# A nanobody interface with a Pseudomonas winged helix-turn-helix domain

The target is a winged helix-turn-helix domain-containing protein from Pseudomonas.

Target sequence, possibly a single domain of the protein: MPHPQIRSLSPQCELILYHLRKGHTITQRSALMDFGIAALPRRIADLKEFGHEIESIREENKFTGQRYVRYRLVQQKKTA

Starting nanobody (VHH), numbered sequentially along the chain: EVQLVESGGGLVQAGDSLRLSCTASGRTSNLNSMAWFRQAPGKEREFVSVISWDDGDTDYADSVRGRFSISADSAKNTVYLQMNSLKPEDTAVYYCAVPLFVYDSDGRPVGAKRHWGQGTQVTVSS

Here is the predicted structure of the unmutated complex.
Amino acid sequence: MPHPQIRSLSPQCELILYHLRKGHTITQRSALMDFGIAALPRRIADLKEFGHEIESIREENKFTGQRYVRYRLVQQKKTA
Amino acid sequence: EVQLVESGGGLVQAGDSLRLSCTASGRTSNLNSMAWFRQAPGKEREFVSVISWDDGDTDYADSVRGRFSISADSAKNTVYLQMNSLKPEDTAVYYCAVPLFVYDSDGRPVGAKRHWGQGTQVTVSS
Repeated sequence: MPHPQIRSLSPQCELILYHLRKGHTITQRSALMDFGIAALPRRIADLKEFGHEIESIREENKFTGQRYVRYRLVQQKKTA
Repeated sequence: EVQLVESGGGLVQAGDSLRLSCTASGRTSNLNSMAWFRQAPGKEREFVSVISWDDGDTDYADSVRGRFSISADSAKNTVYLQMNSLKPEDTAVYYCAVPLFVYDSDGRPVGAKRHWGQGTQVTVSS
């Protein structure tokens, strides 16, 4: 079971969460370039384990064919 | 503070290879990654490649993928950019960069700023 003090996440996780809460998204490339965060999938898994809902969006660069994942914080609103 | 010194630039012909180095010194305890950017005359500075210190994860701009390779020697606080099959469009000043966390008054990270080296010129003639 996770410990009750998950709000003291690692600095990398805190930065990602702050970024996502502002309505931004993040990819592994942007995490490395903008924040120096190398293991984004692990950081996202940690955030999910702490109870945050994060959507994984598969994307492709249409000019190069490179496939990657974009992560977005999910709001707790249900679509009517 | 951190100091970044690039080296290895030069004049080569199309199809040649070069290896760039970037060595970090000073306050290196907060480095998580190092990146290469480049800027050609009259153009915006663009991302080239990045590597993580802790697990060796890498990424590349699409224009260099398959030709350039980034690696690190963590014992020397040095990253390398091996540039193969160079083309005239690779001509640029190459900069290494590190993101440094920006903290708020409560000590929480809220962003990052890039710190840049002085750059090294790579010129590829046809």

Every structure and every effect on binding described here is a computational prediction rather than a measurement.

## The binder's CDR2

The first trial makes the substitution G56->S in CDR2, where the glycine has no steady contact with the target. If it is introduced into the binder, binding is predicted to improve greatly, and the variant becomes the current lead. The serine makes no steady contact either, but binder D57 gains a hydrogen bond to the backbone of target A39, and binder F101 packs against target I37. The effect is probably indirect: serine is less flexible than glycine and may steady the loop.

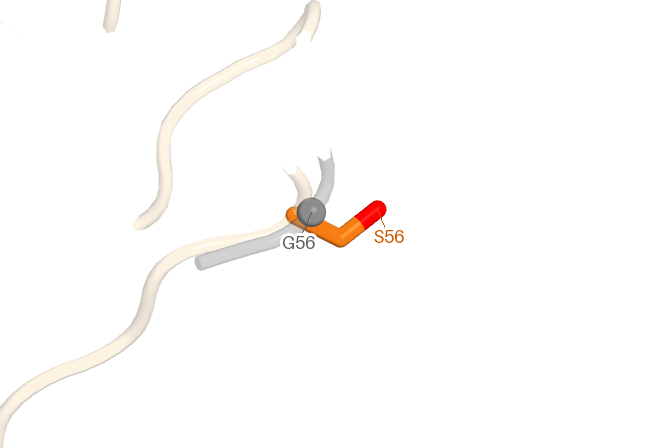
G56->S, with no target residue near enough to draw; close-ups show the old side chain in gray, the new one in orange and target residues in blue. Each close-up shows one of several predicted models, with close polar atoms joined by dashes; the text counts only contacts that most of the models share.

The next trial, V50->L, lengthens a CDR2 side chain that packs against L32 in a target helix. Owing to this substitution, the modelled complex weakens sharply, and the valine stays. The variant has no reliable pose, so its contacts cannot be read. Leucine is also hydrophobic, which suggests a problem of size or shape.

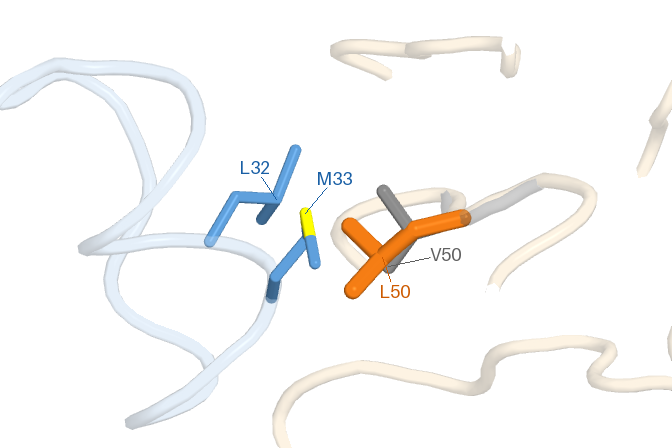
V50->L, overlaid on the earlier design's pose, beside target L32 and M33.

## CDR3 against the target's helices

In CDR3, P99->F replaces a proline that rests on target F35. The mutation boosts predicted affinity and joins S56 in the current lead. The phenylalanine covers target F35 and G36, and the pose shifts. In CDR1, binder N32 now hydrogen-bonds to target Q12 and the F35 backbone, and binder S33 to the target G36 backbone. Binder F47, D57 and D59 lose their contacts with target M33, A39 and R29, respectively. The broad aromatic ring may seat the binder so that CDR1 can reach these polar groups.

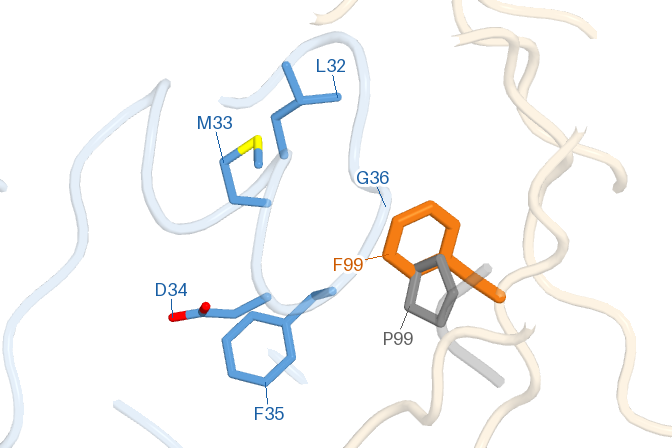
P99->F beside target L32, M33, D34, F35 and G36.

V110->I enlarges the CDR3 residue that packs against target Y18. For predicted binding, the substitution is neutral, and it is not carried forward. Isoleucine meets the same tyrosine and finds no further partner, so either branched hydrophobic side chain appears sufficient.

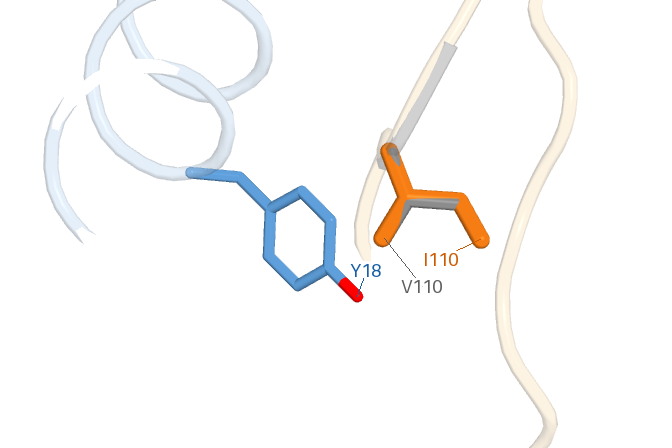
V110->I beside target Y18.

F101->Y adds a hydroxyl to the CDR3 ring that lies across target P11, Q12 and L15. Carrying it, the binder is expected to bind like the current lead, which keeps F101. Tyrosine preserves the packing and adds a hydrogen bond to the target Q12 backbone. That bond may do little more than repay the cost of removing water from the hydroxyl.

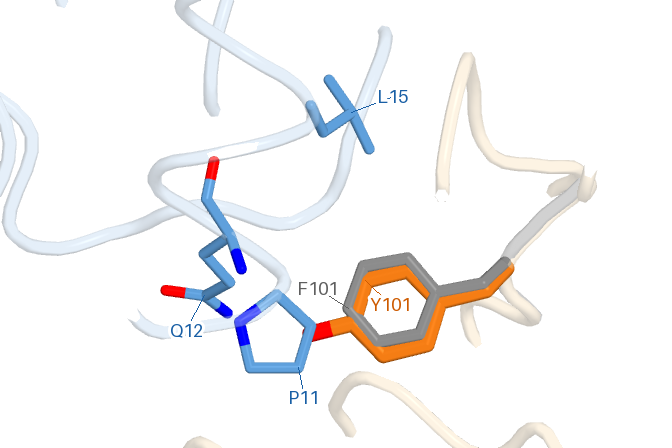
F101->Y against target P11, Q12 and L15.

## Around target Q12 and the G36–A38 loop

V50->F places an aromatic ring in CDR2, where the valine now touches target L32 and A38. If this substitution is introduced, predicted binding weakens greatly, and the current lead stands. Phenylalanine reaches target G36 and I37 as well as the valine's partners, while binder D59 loses its packing on target A38. As with leucine, the likely difficulty is bulk: a side chain can touch more of the target and still fit it less well.

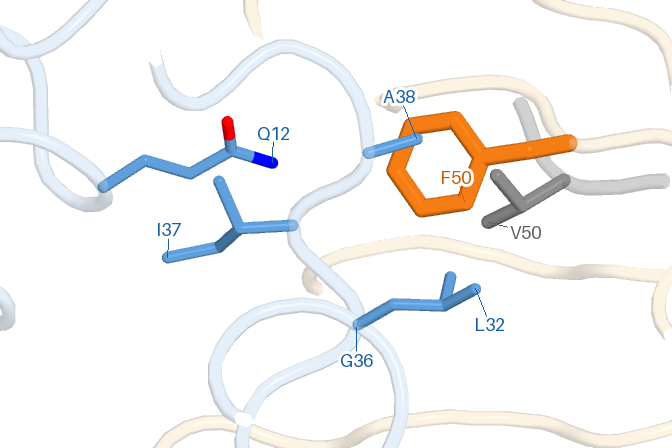
V50->F among target Q12, L32, G36, I37 and A38.

F101->L exchanges the ring on target P11, Q12 and L15 for an aliphatic side chain. With this change, the modelled complex stays about as strong as before, and F101 is retained. Leucine only grazes target P11 and L15, but binder N32 gains packing on target Q12 and binder F99 on target M33. An aromatic ring thus seems dispensable here, perhaps because small adjustments elsewhere compensate.

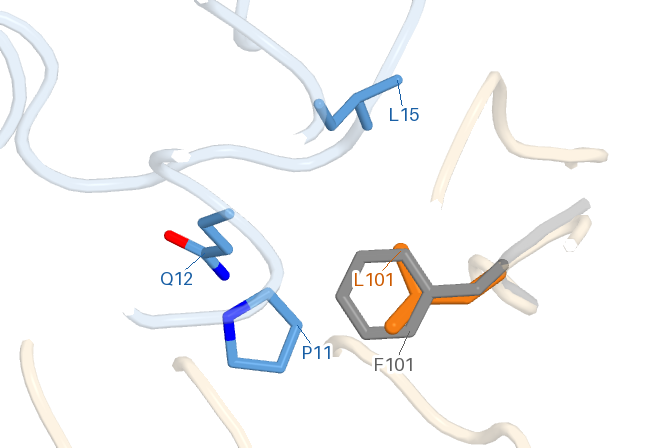
F101->L near target P11, Q12 and L15.

S52->G removes a CDR2 side chain that hydrogen-bonds to target Q12. The mutation raises predicted affinity and enters the current lead alongside S56 and F99. Glycine has no steady target contact. Binder D57 gains packing on target A39, while binder D55 loses a salt bridge to target R42. These exchanges do not readily explain the gain, although the extra room or backbone freedom may let CDR2 settle more comfortably.

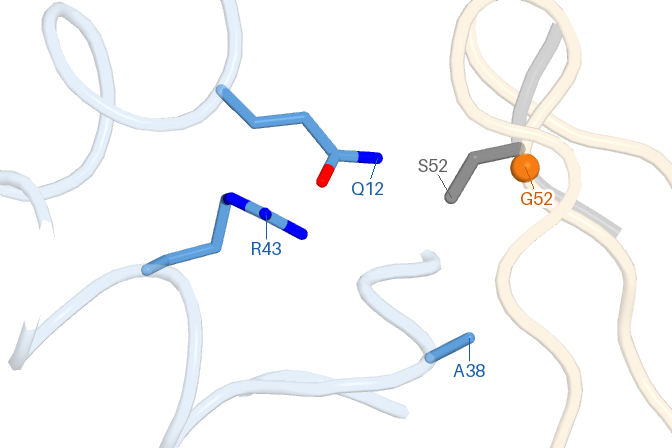
S52->G near target Q12, A38 and R43.

V50->Y puts a hydroxyl-bearing ring in place of the valine that packs on target L32 and A38. For binding to the target, it is predicted to be detrimental, and it is set aside. Tyrosine hydrogen-bonds to target Q12 and packs on I37 and A38, but no longer on L32, and binder D57 loses its packing on target A39. Leucine, phenylalanine and tyrosine all fare worse than valine, which points to a site with little spare room.

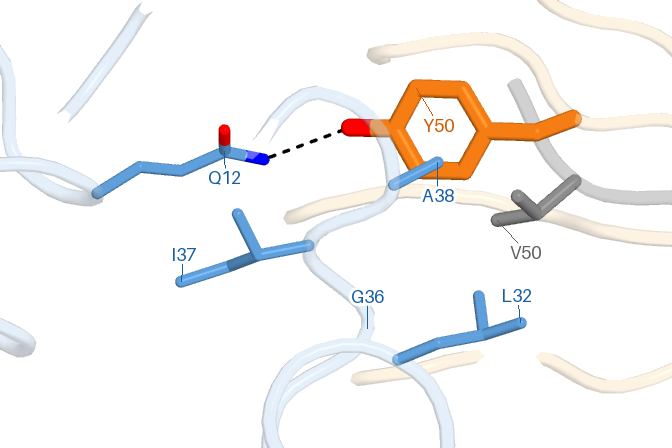
V50->Y among target Q12, L32, G36, I37 and A38.

In CDR1, S33->I replaces the serine that hydrogen-bonds to the backbone of target G36. Carrying this substitution, the binder is predicted to bind far worse than the current lead, so the serine remains. Isoleucine packs on target G36 but cannot supply the side-chain hydrogen bond. Binder N32 also loses its bonds to target Q12 and F35, and binder V50 leaves target L32. New contacts from binder E44 and R45 to target R29, and from binder F99 to target M33, do not make up the difference. The larger side chain probably pushes CDR1 out of position.

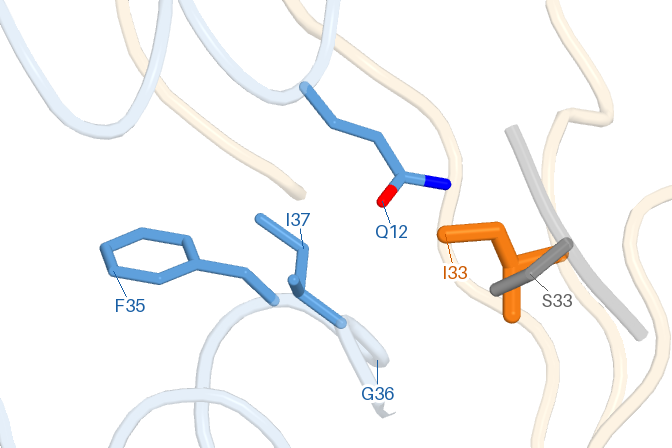
S33->I beside target Q12, F35, G36 and I37.

## Polar contacts along the target's loop and arginine pair

D59->S shortens and neutralizes a CDR2 residue that only brushes target Q28 and A38. If it is introduced, binding is expected to stay about the same, and the current lead keeps D59. Serine packs on target A38. The aspartate forms no salt bridge in this pose, which may be why its charge is not missed.

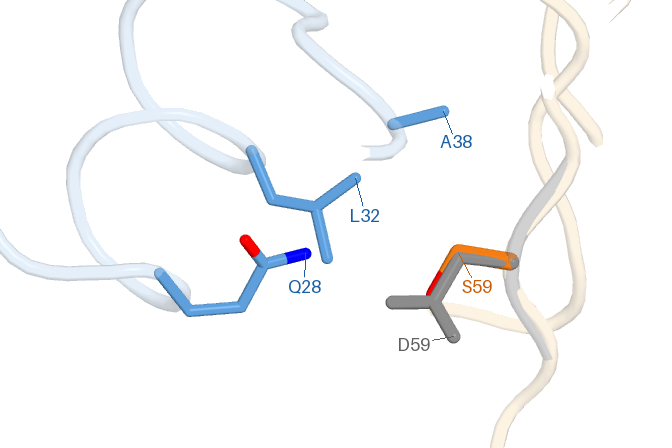
D59->S near target Q28, L32 and A38.

F99->Y adds a hydroxyl to the CDR3 ring covering target F35 and G36. The modelled complex holds much as before, and the substitution is not adopted. Tyrosine packs along target M33 through G36 and hydrogen-bonds to the backbones of target L32 and M33. Since these additions bring no clear benefit, the ring common to both residues is probably what matters.

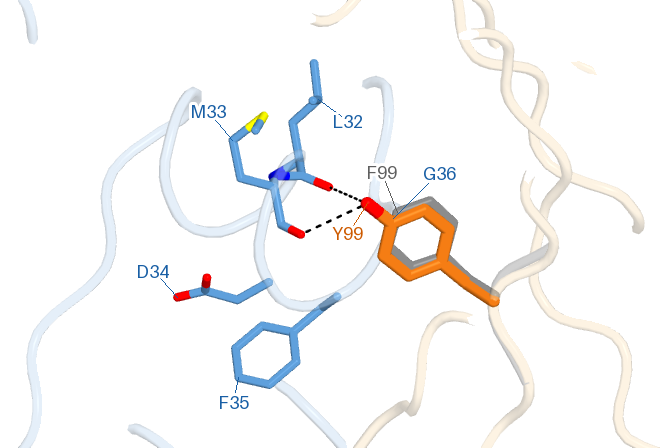
F99->Y beside target L32, M33, D34, F35 and G36.

D57->Y replaces a CDR2 aspartate that packs on target A39 and R42 and forms salt bridges with target R42 and R43. The mutation compromises predicted affinity, and D57 stays. Tyrosine retains only the packing on target A39. Adjacent arginines make this part of the helix positively charged, and a neutral ring appears to be a poor substitute for a carboxylate.

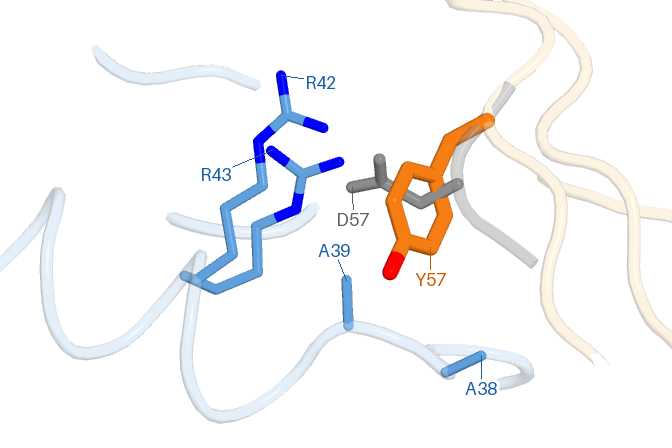
D57->Y near target A38, A39, R42 and R43.

D55->E lengthens a nearby CDR2 acid that forms a salt bridge with target R43. In the prediction, the substitution is neutral for binding, leaving the current lead unchanged. Glutamate packs on target Q12 and gives up the bridge. This particular ion pair therefore seems replaceable, although the variant still carries a negative charge in the region.

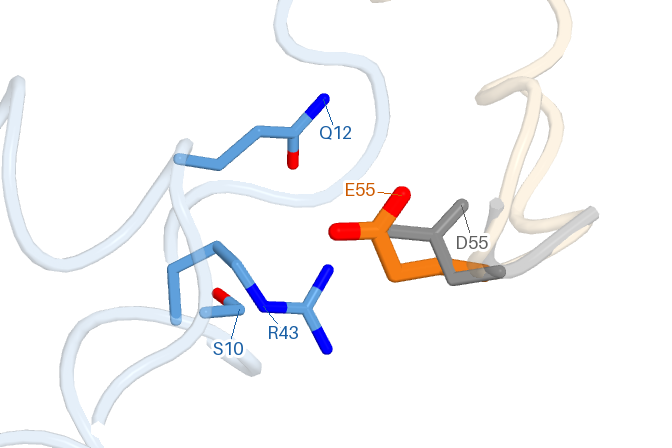
D55->E near target S10, Q12 and R43.

## The surface from target L15 to A38

F101->A cuts the CDR3 side chain on target P11, Q12 and L15 back to a methyl group. Carrying it, the binder is expected to bind much more weakly than the current lead, which retains F101. Alanine makes no steady target contact. Binder D57 loses its packing on target A39, while binder D59 gains a hydrogen bond to that residue's backbone. Given that tyrosine and leucine are tolerated, the position appears to need enough nonpolar bulk to reach the helix.

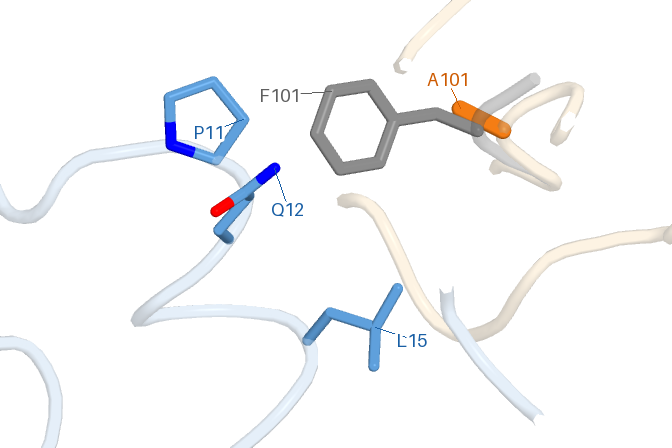
F101->A near target P11, Q12 and L15.

S33->Q puts a longer polar side chain where the CDR1 serine bonds to the target G36 backbone. If it is introduced, predicted binding falls steeply, and the serine is kept. Glutamine preserves the hydrogen bond, yet binder V50, D55 and D57 lose their contacts with target L32, R43 and A39, respectively. As with isoleucine, binder E44 gains a salt bridge to target R29. Both larger residues disturb the surrounding interface, suggesting that the bond alone is not enough and the side chain must also be small.

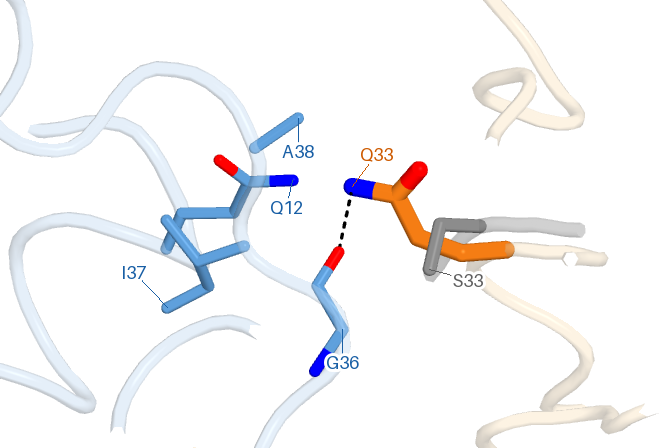
S33->Q beside target Q12, G36, I37 and A38.

D59->N converts the CDR2 aspartate that lightly touches target Q28 and A38 into an amide. The modelled complex is about as stable as before, and the substitution is not carried forward. Asparagine packs on target A38 and hydrogen-bonds to its backbone. Aspartate, serine and asparagine perform alike, so this position probably contributes little.

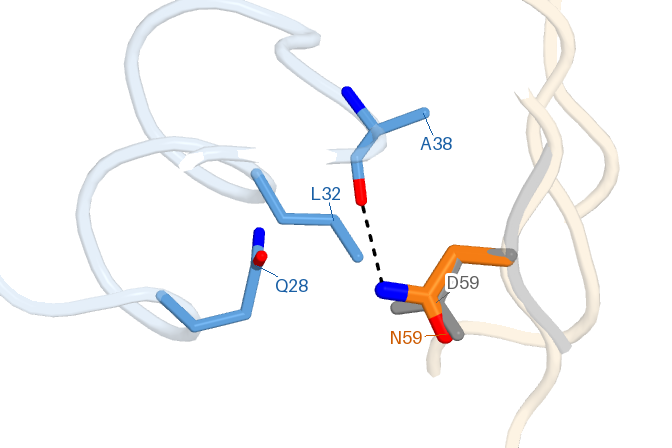
D59->N near target Q28, L32 and A38.

A112->L enlarges a CDR3 residue that packs on target F35. The mutation severely compromises predicted affinity, and the alanine stays. Leucine touches target L15 as well as F35, and binder V50 gains packing on target G36. These contacts do not account for the loss, but the larger side chain may crowd a space that suits a methyl group.

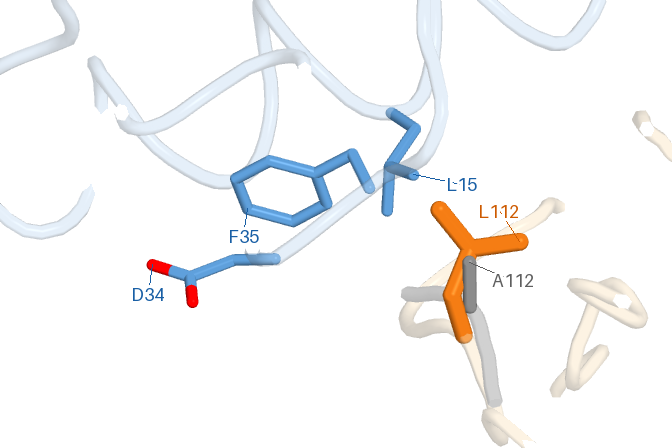
A112->L beside target L15, D34 and F35.

## The interface as a whole

The best design overall carries S52->G + G56->S + P99->F. Its interface is modelled with confidence, and it is predicted to bind far better than the starting nanobody.

Final sequence: EVQLVESGGGLVQAGDSLRLSCTASGRTSNLNSMAWFRQAPGKEREFVSVIGWDDSDTDYADSVRGRFSISADSAKNTVYLQMNSLKPEDTAVYYCAVFLFVYDSDGRPVGAKRHWGQGTQVTVSS

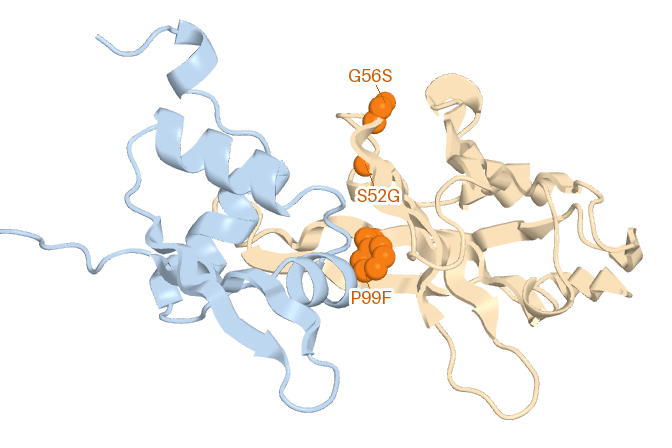
The whole final complex, with the target in pale blue, the binder in pale orange and the side chains that differ from the start as orange spheres.

The predictions favor a binder that covers the target's hydrophobic helical surfaces with CDR3. Position 99 suits an aromatic ring over target F35 and G36. Position 101 needs a sizeable, largely nonpolar side chain facing target P11 and L15, and position 110 accepts valine or isoleucine against target Y18. Binder F37, F47, P109 and R114 also contact the target, but their preferences are untested.

Polar recognition comes from binder N32 and S33, which bond to the backbone of target F35 and G36, and from an aspartate at binder position 57 facing target R42 and R43. Within CDR2, the predictions favor glycine at 52 and serine at 56, although neither touches the target steadily. Position 55 accepts either acid, and position 59 tolerates the small polar residues tried.

What the predictions disfavor is added bulk at binder S33, V50 and A112, a side chain as small as alanine at 101, and trading the charge at 57 for a ring. Extra hydrogen bonds from positions 59, 99 and 101 bring no clear predicted gain, so a close fit appears to matter more to this target than additional contacts do.